Let's begin with an antibody Fv and the way it sits on its target, a chorismate mutase from Methanomassiliicoccales. Every structure and binding outcome we will discuss comes from a computer model, and none from a laboratory measurement.

Here is the target: MDLETLREEIRKKDSMIIELIAERTALAEEIAKVKIETNEPLRDLEVEKKVITRYIDEGVSKGLSADTMKTVASALITEAVESESRLMNEDSGNLPAIGNADRQHLADDDK

And here is the starting design: VH: QVQLQESGPGLVKPSQTLSLTCTVSGYTNFNLASDNWIRQHPGKGLEWIGYILSRRQINYNPSLKSRVTISRDTSKNQFSLKLSSVTAADTAVYYCAREKLVDWYWGQGTLVTVSS VL: DVVMTQSPLSLPVTLGQPASISCRSSQSVQDSDGDIFLEWFQQRPGQSPRLLIYGGSKRASGVPDRFSGSGSGTDFTLKISRVEAEDVGVYYCYQDLHFPYTFGQGTKLEIK

Folding the sequences together gives this model.
Amino acid sequence: MDLETLREEIRKKDSMIIELIAERTALAEEIAKVKIETNEPLRDLEVEKKVITRYIDEGVSKGLSADTMKTVASALITEAVESESRLMNEDSGNLPAIGNADRQHLADDDK
Amino acid sequence: QVQLQESGPGLVKPSQTLSLTCTVSGYTNFNLASDNWIRQHPGKGLEWIGYILSRRQINYNPSLKSRVTISRDTSKNQFSLKLSSVTAADTAVYYCAREKLVDWYWGQGTLVTVSS
Amino acid sequence: DVVMTQSPLSLPVTLGQPASISCRSSQSVQDSDGDIFLEWFQQRPGQSPRLLIYGGSKRASGVPDRFSGSGSGTDFTLKISRVEAEDVGVYYCYQDLHFPYTFGQGTKLEIK
Repeated sequence: MDLETLREEIRKKDSMIIELIAERTALAEEIAKVKIETNEPLRDLEVEKKVITRYIDEGVSKGLSADTMKTVASALITEAVESESRLMNEDSGNLPAIGNADRQHLADDDK
Repeated sequence: QVQLQESGPGLVKPSQTLSLTCTVSGYTNFNLASDNWIRQHPGKGLEWIGYILSRRQINYNPSLKSRVTISRDTSKNQFSLKLSSVTAADTAVYYCAREKLVDWYWGQGTLVTVSS
Repeated sequence: DVVMTQSPLSLPVTLGQPASISCRSSQSVQDSDGDIFLEWFQQRPGQSPRLLIYGGSKRASGVPDRFSGSGSGTDFTLKISRVEAEDVGVYYCYQDLHFPYTFGQGTKLEIK
């Protein structure tokens, strides 16, 4: 294959990747709706760590760089958390505390 | 390279409030960070004090919950610890530590002595 | 609280020989999906802790391959295949599945 043909094949792969990212982001919005209904926290450290570890493990098994997989996963988790944050109104000063901190601590952090 | 540095008084009197600040430098994005305080008593092991994930998600070790406050000031790239009503039992090296993704970044630690 | 119990608490080792440190948790630190929330930290004399192993068995960036972690559920092991002078320090296991997050007592590794 010549260079132009190989570049065409990359553009096709890029379109597939973008579509999958959009689908993944739509699922994150559905997750946010469930979190609103059940008053679940925005961030879930356990899930974040599991996703990162999975991307590293599966990527390395396919000959990809661990640092690259960490960057990709970080971007995807960031997109999901930001989308969920907007839907959950996490920046509102009157939202109740999650975790075991007092509500007064939340007011101090809002500044 | 991300760097953390604790600052605050090294000597605190009993019944006072211990107050420490961690300044984060380098690539300082709070995105996906878990910002922790951890202490080490003289000649002993490590004790997790608590973390802050966001303004709404803050958790403390129940053993300290009544006396501890952890907060963030994202405009200054800082997070802080306050521990009230200290006693000699609170004498320790205090570390700030950030977990981001699967990486851990620790400050150098600061000794806080509680003594009359 | 999940109690993390390390053994031995003191580990004198001849330079160049293997070392093994056990960590046992009072509750499983492996979740229902099989994911492990156990870390090993190294603290060299006069220094801050440094991550060695995450997820029970995965080496952190920049950690030499002479360090390995293994185990599941409640029983975990850190191994050093060939101890070097720079390995002197205290080793802690740490669980971050259950609040409050807890450390083991530490194992002091010394060259005898």

Residues are numbered sequentially along each chain, without an antibody numbering scheme. VH CDR-H2 lies against the target's loops, around R43 and from L95 to A101, while CDR-H1 and CDR-H3 reach its helices. Acidic side chains from both VH and VL meet the target's K49, K50 and K70. We compare each step with the incumbent, the best design so far.

## Step 1: VH R55N

VH R55, in CDR-H2, forms a salt bridge with target D110 and hydrogen bonds with D109 and the S92 backbone. What R55N does to predicted binding is weaken it.

The asparagine rests against target R43 instead, the pose shifts, and three VH backbone hydrogen bonds to R43 disappear. A short, neutral side chain probably cannot hold the acidic tail, and the disturbance spreads. We keep the arginine.

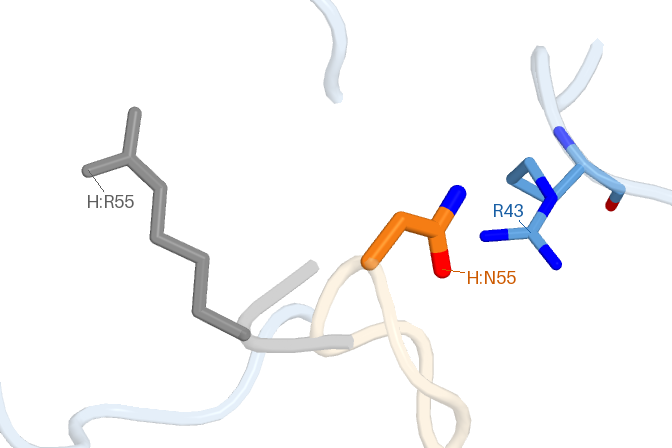
VH R55N near target R43, with the old binder overlaid on the new pose, the old side chain gray, the new one orange and the target blue. Here and below, any dashes link polar atoms that lie close in one sampled model; the description keeps to bonds found in a majority of the models.

## Step 2: VL D31V

VL D31, in CDR-L1, is one of three aspartates paired with target K50. All told, the D31V variant is predicted to bind more weakly.

Valine only grazes target E46. The likely cost is the lost salt bridge, since a hydrocarbon cannot balance the lysine's charge. The aspartate stays.

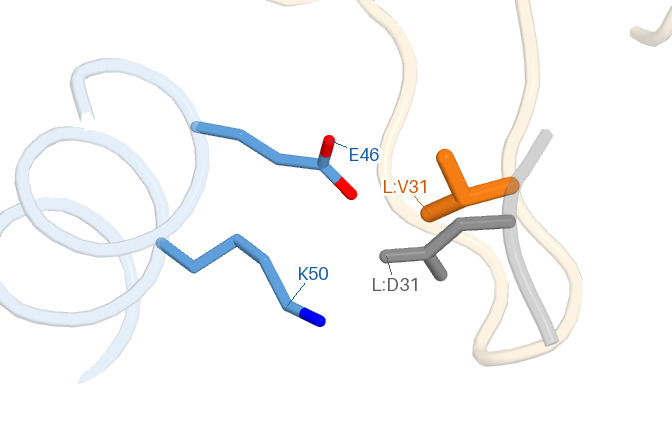
VL D31V with target E46 and K50.

## Step 3: VH R56L

VH R56, in CDR-H2, pairs with target E90, lies against L95, I98 and L106, and hydrogen bonds to the P96 and I98 backbones. The R56L variant's predicted affinity is roughly maintained.

Yet leucine retains only a slight touch on target L106. The contacts don't explain why losing so much costs so little. With no gain, the incumbent stands.

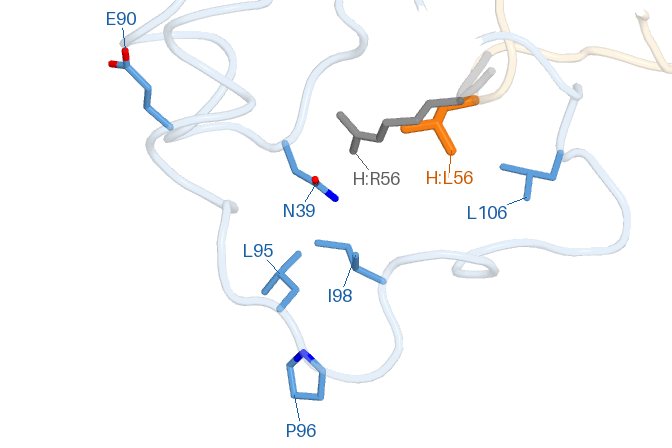
VH R56L with target E90, L95, P96, I98 and L106.

## Step 4: VH S34F+R55Y

VH S34, in CDR-H1, rests on target L45, and VH R55 holds the acidic tail. Once S34F+R55Y is in the sequence, expected affinity is far lower.

The model finds no convincing placement for the antibody. Phenylalanine may crowd the serine's small space, and tyrosine gives up the arginine's charge, but we cannot separate the two effects. Both are dropped.

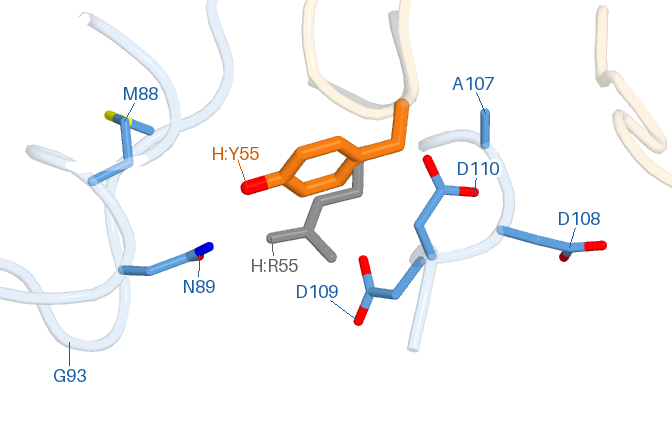
VH R55Y with target M88, N89, G93, D109 and D110.

## Step 5: VH S34P + VL D35S

We again replace VH S34, which touches target L45, now together with VL D35, a CDR-L1 salt-bridge partner of K50. The predicted change in binding is essentially none.

Proline still meets L45, and serine still meets K50, without the salt bridge. VL D31 and D33 may supply enough charge. Elsewhere, VH gains packing on the helices and loses backbone bonds to target R43. Neither change is kept.

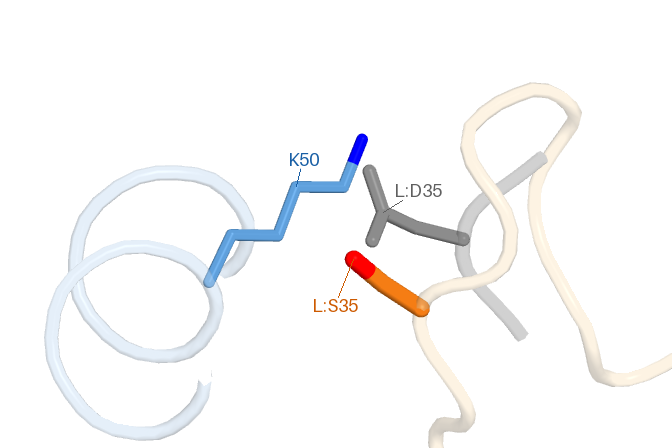
VL D35S with target K50.

## Step 6: VL D35N

Now VL D35, paired with target K50, changes by itself. What D35N does to modelled binding is leave it about as it is.

Asparagine keeps the shape and the packing on K50 but removes the charge. This suggests that the three aspartates are unequal, with the charge at VL 35 dispensable. The incumbent remains.

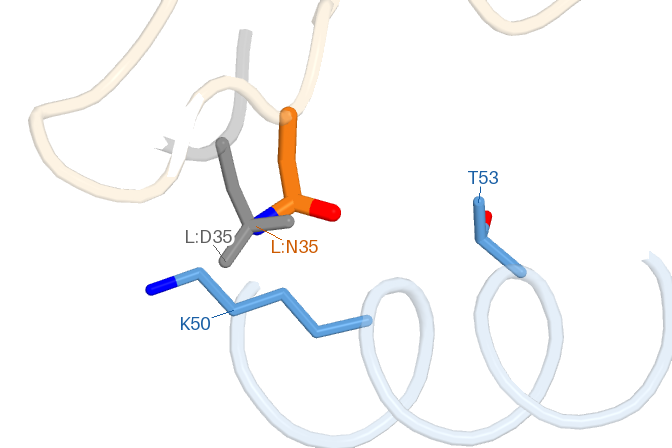
VL D35N with target K50 and T53.

## Step 7: VH N59Y+K100Y

VH N59, in CDR-H2, hydrogen bonds to the backbone of target N100, while VH K100, in CDR-H3, has no consistent contact. All told, the N59Y+K100Y variant is predicted to bind more strongly.

VH Y59 lies against target G99, and VH Y100 just brushes S74. CDR-H1 also gains hydrogen bonds to target T78 and R43. A flat ring may suit the exposed backbone of a glycine, and removing a lysine may help near a lysine-rich surface, but neither change is tested alone. Both go into the new incumbent.

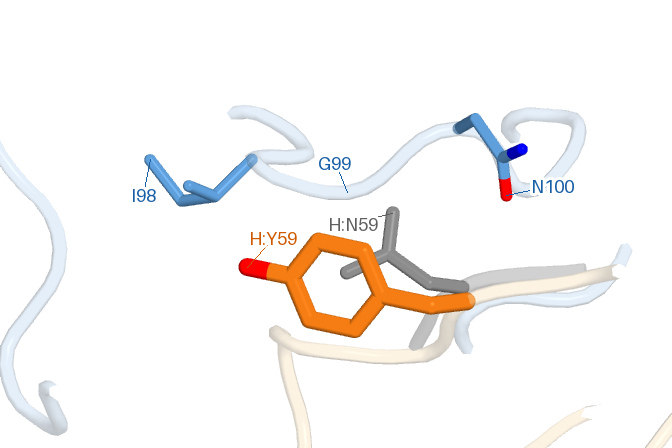
VH N59Y with target I98, G99 and N100.

## Step 8: VH L32A+L101V

VH L32, in CDR-H1, touches target S74 and I77, and VH L101, in CDR-H3, touches I52 and S74. The L32A+L101V variant's computed affinity holds about steady.

Valine keeps both of its contacts, while alanine meets target T78 and bonds to R43 through its backbone. Smaller hydrophobic groups seem adequate here, though no better, so the leucines stay.

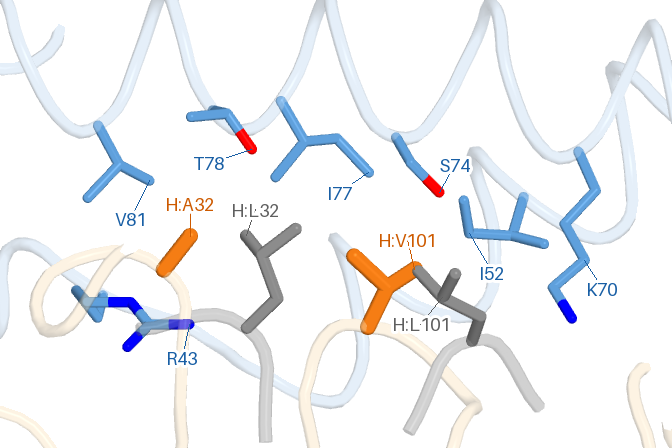
VH L32A+L101V with target R43, I52, S74, I77 and T78.

## Step 9: VH L53D+L101W

VH L53, in CDR-H2, lies against target R43 and L45, with a backbone hydrogen bond to R43, and VH L101 sits on I52 and S74. With L53D+L101W in the sequence, predicted affinity is much lower.

No reliable pose emerges. Aspartate puts a charge beside the hydrophobic L45, and tryptophan may be too large for a site that accepts leucine or valine. Either could be responsible, and we discard both.

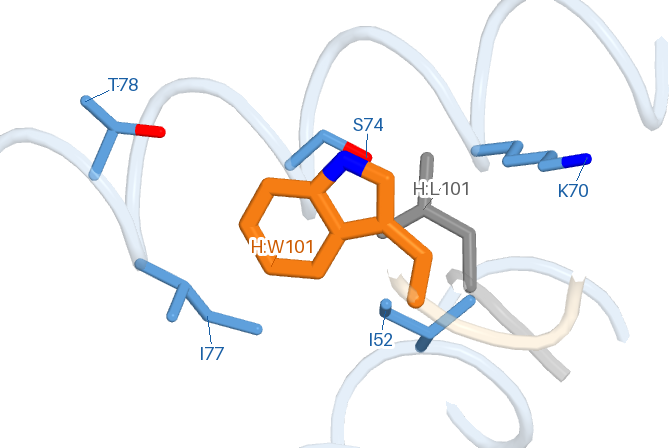
VH L101W with target I52, K70, S74, I77 and T78.

## Step 10: VL A60E

VL A60, in CDR-L2, makes no lasting contact with the target. For A60E, the model reports no real change in binding.

The glutamate finds no steady partner either, presumably because it remains in solvent. We keep the alanine.

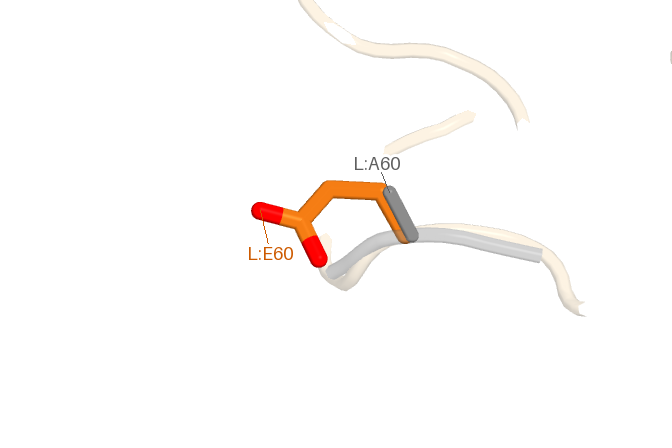
VL A60E, with no target residue close enough to draw.

## Step 11: VL Y54V

VL Y54 is a framework residue that lightly brushes target T53 and I56. Y54V leaves predicted binding much as it is.

Valine loses that touch, so the ring probably contributes little in this pose. The incumbent is unchanged.

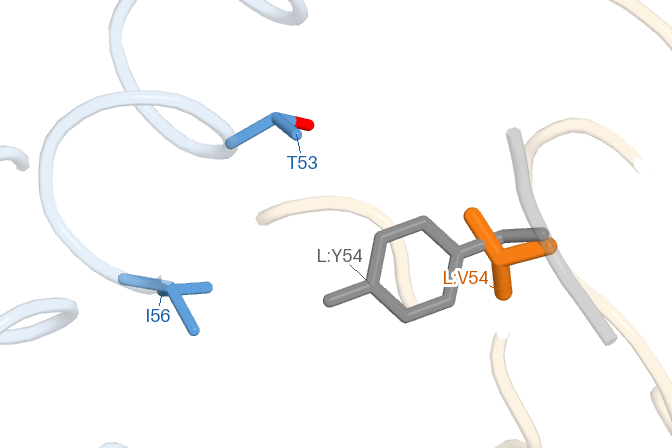
VL Y54V with target T53 and I56.

## Step 12: VH V102Y

VH V102, in CDR-H3, rests on target I52. All told, the V102Y variant is expected to bind more strongly.

The tyrosine lies against target K49, and an aromatic face is a plausible match for a lysine's long chain and positive tip. Other contacts rearrange too: VH L101 reaches target E48, and CDR-H2 gains hydrogen bonds to N39 and the L42 backbone, while VH L32 leaves S74 and I77. This single change earns the credit, though perhaps partly by reseating its neighbors. It joins the incumbent.

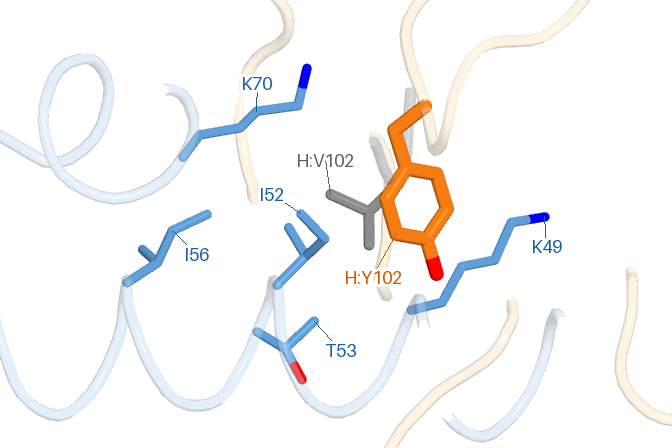
VH V102Y with target K49, I52, T53, I56 and K70.

## Step 13: VL S57K+K58Y

In CDR-L2, VL S57 has no stable contact, while VL K58 lies along target T53 and I56 and forms a salt bridge with D57. The S57K+K58Y variant's predicted affinity is about the same.

The new lysine scarcely reaches target D57. The tyrosine covers all three target residues and hydrogen bonds to D57, apparently an even trade. We carry neither forward.

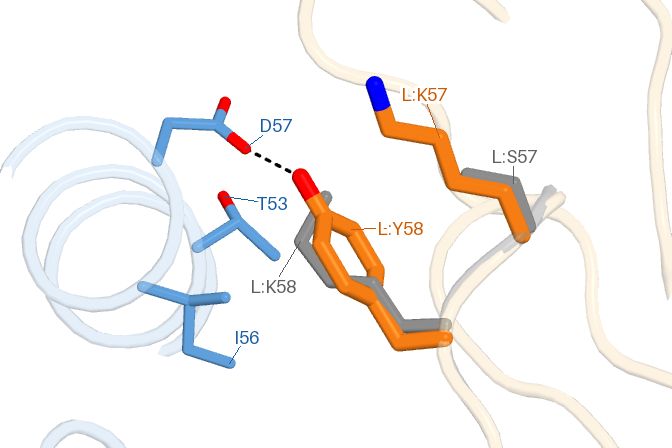
VL S57K+K58Y with target T53, I56 and D57.

## Step 14: VL K58Y

Here VL K58, the partner of target D57, is replaced alone. Once K58Y is in place, expected affinity is essentially unchanged.

The tyrosine makes the same contacts as in the previous step, so it seems to stand in for the salt bridge without help from a neighboring lysine. The incumbent stays.

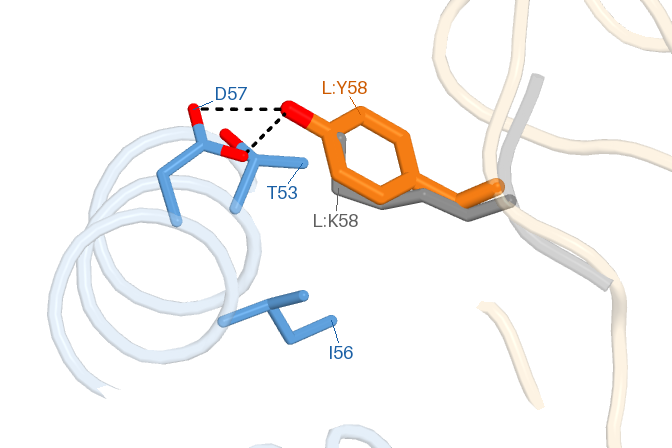
VL K58Y with target T53, I56 and D57.

## Step 15: VL F99Y

VL F99, in CDR-L3, has no persistent target contact. The computed effect of F99Y on binding is negligible.

The added hydroxyl finds no regular partner on the target, which probably explains the result. We retain phenylalanine.

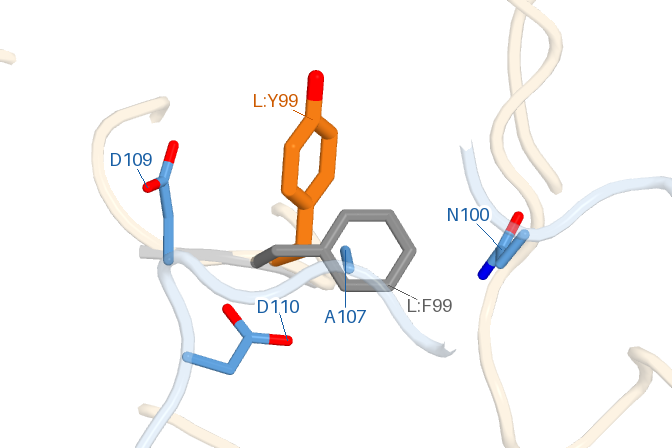
VL F99Y with target N100, A107, D109 and D110.

## Step 16: VL A60E+F99H

Neither VL A60 nor VL F99 steadily touches the target. What A60E+F99H does to predicted binding is leave it roughly where it was.

Histidine makes no steady contact, but this time the glutamate pairs with target K70. That bridge may be too exposed to add much, or be offset by the loss of VH Q57's bond to the target L42 backbone. Neither change is kept.

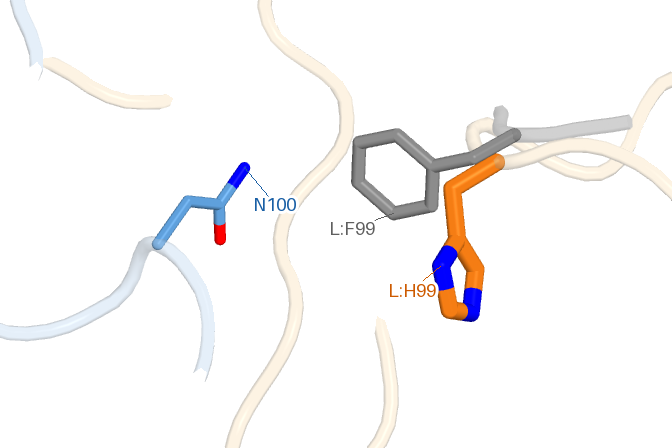
VL F99H with target N100.

## The resulting design

The best design carries VH N59Y+K100Y+V102Y, with VL unchanged. Its predicted binding is far better than the starting design's, although the modelled interface is only moderately confident.

Here is its sequence: VH: QVQLQESGPGLVKPSQTLSLTCTVSGYTNFNLASDNWIRQHPGKGLEWIGYILSRRQIYYNPSLKSRVTISRDTSKNQFSLKLSSVTAADTAVYYCAREYLYDWYWGQGTLVTVSS VL: DVVMTQSPLSLPVTLGQPASISCRSSQSVQDSDGDIFLEWFQQRPGQSPRLLIYGGSKRASGVPDRFSGSGSGTDFTLKISRVEAEDVGVYYCYQDLHFPYTFGQGTKLEIK

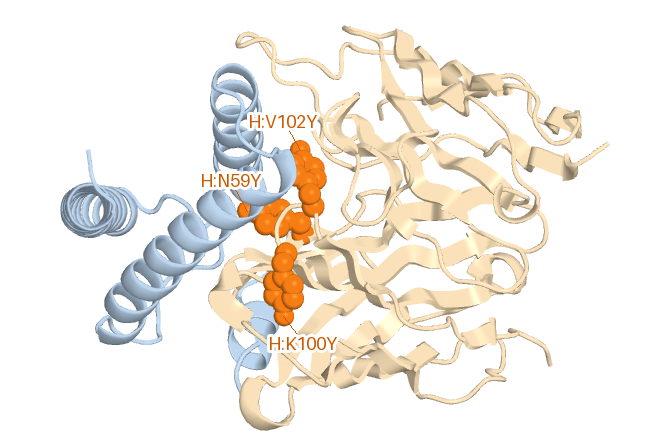
The whole final complex, with the target pale blue, the binder pale orange and the changed side chains as orange spheres.

So what does this target want? The predictions favor acidic partners for its lysines: VH E99 and VL D96 for K49, VL D31 and D33 for K50, and VH D103 for K70. Of these, only VL D31 is tested, and valine there weakens predicted binding. VL 35 can be neutral and polar, and VL 58 can meet target D57 with either lysine or tyrosine.

They also favor tyrosine at VH 102, against target K49, and the tyrosine pair at VH 59 and 100, although that pair makes no prominent contact in the final model. In that model, VH Y51 and L53 cover target L45, a medium-sized hydrophobic residue at VH 101 meets I52, and VH 31, 32 and 57 hydrogen bond to R43. VH 56 follows the target loop around I98 but tolerates leucine.

The predictions argue against asparagine at VH 55, at least in the starting pose, and strongly against VH S34F+R55Y and L53D+L101W, both of which put large rings where smaller residues touch the target. Changes at the margins, at VL 54, 60 and 99, bring no predicted gain.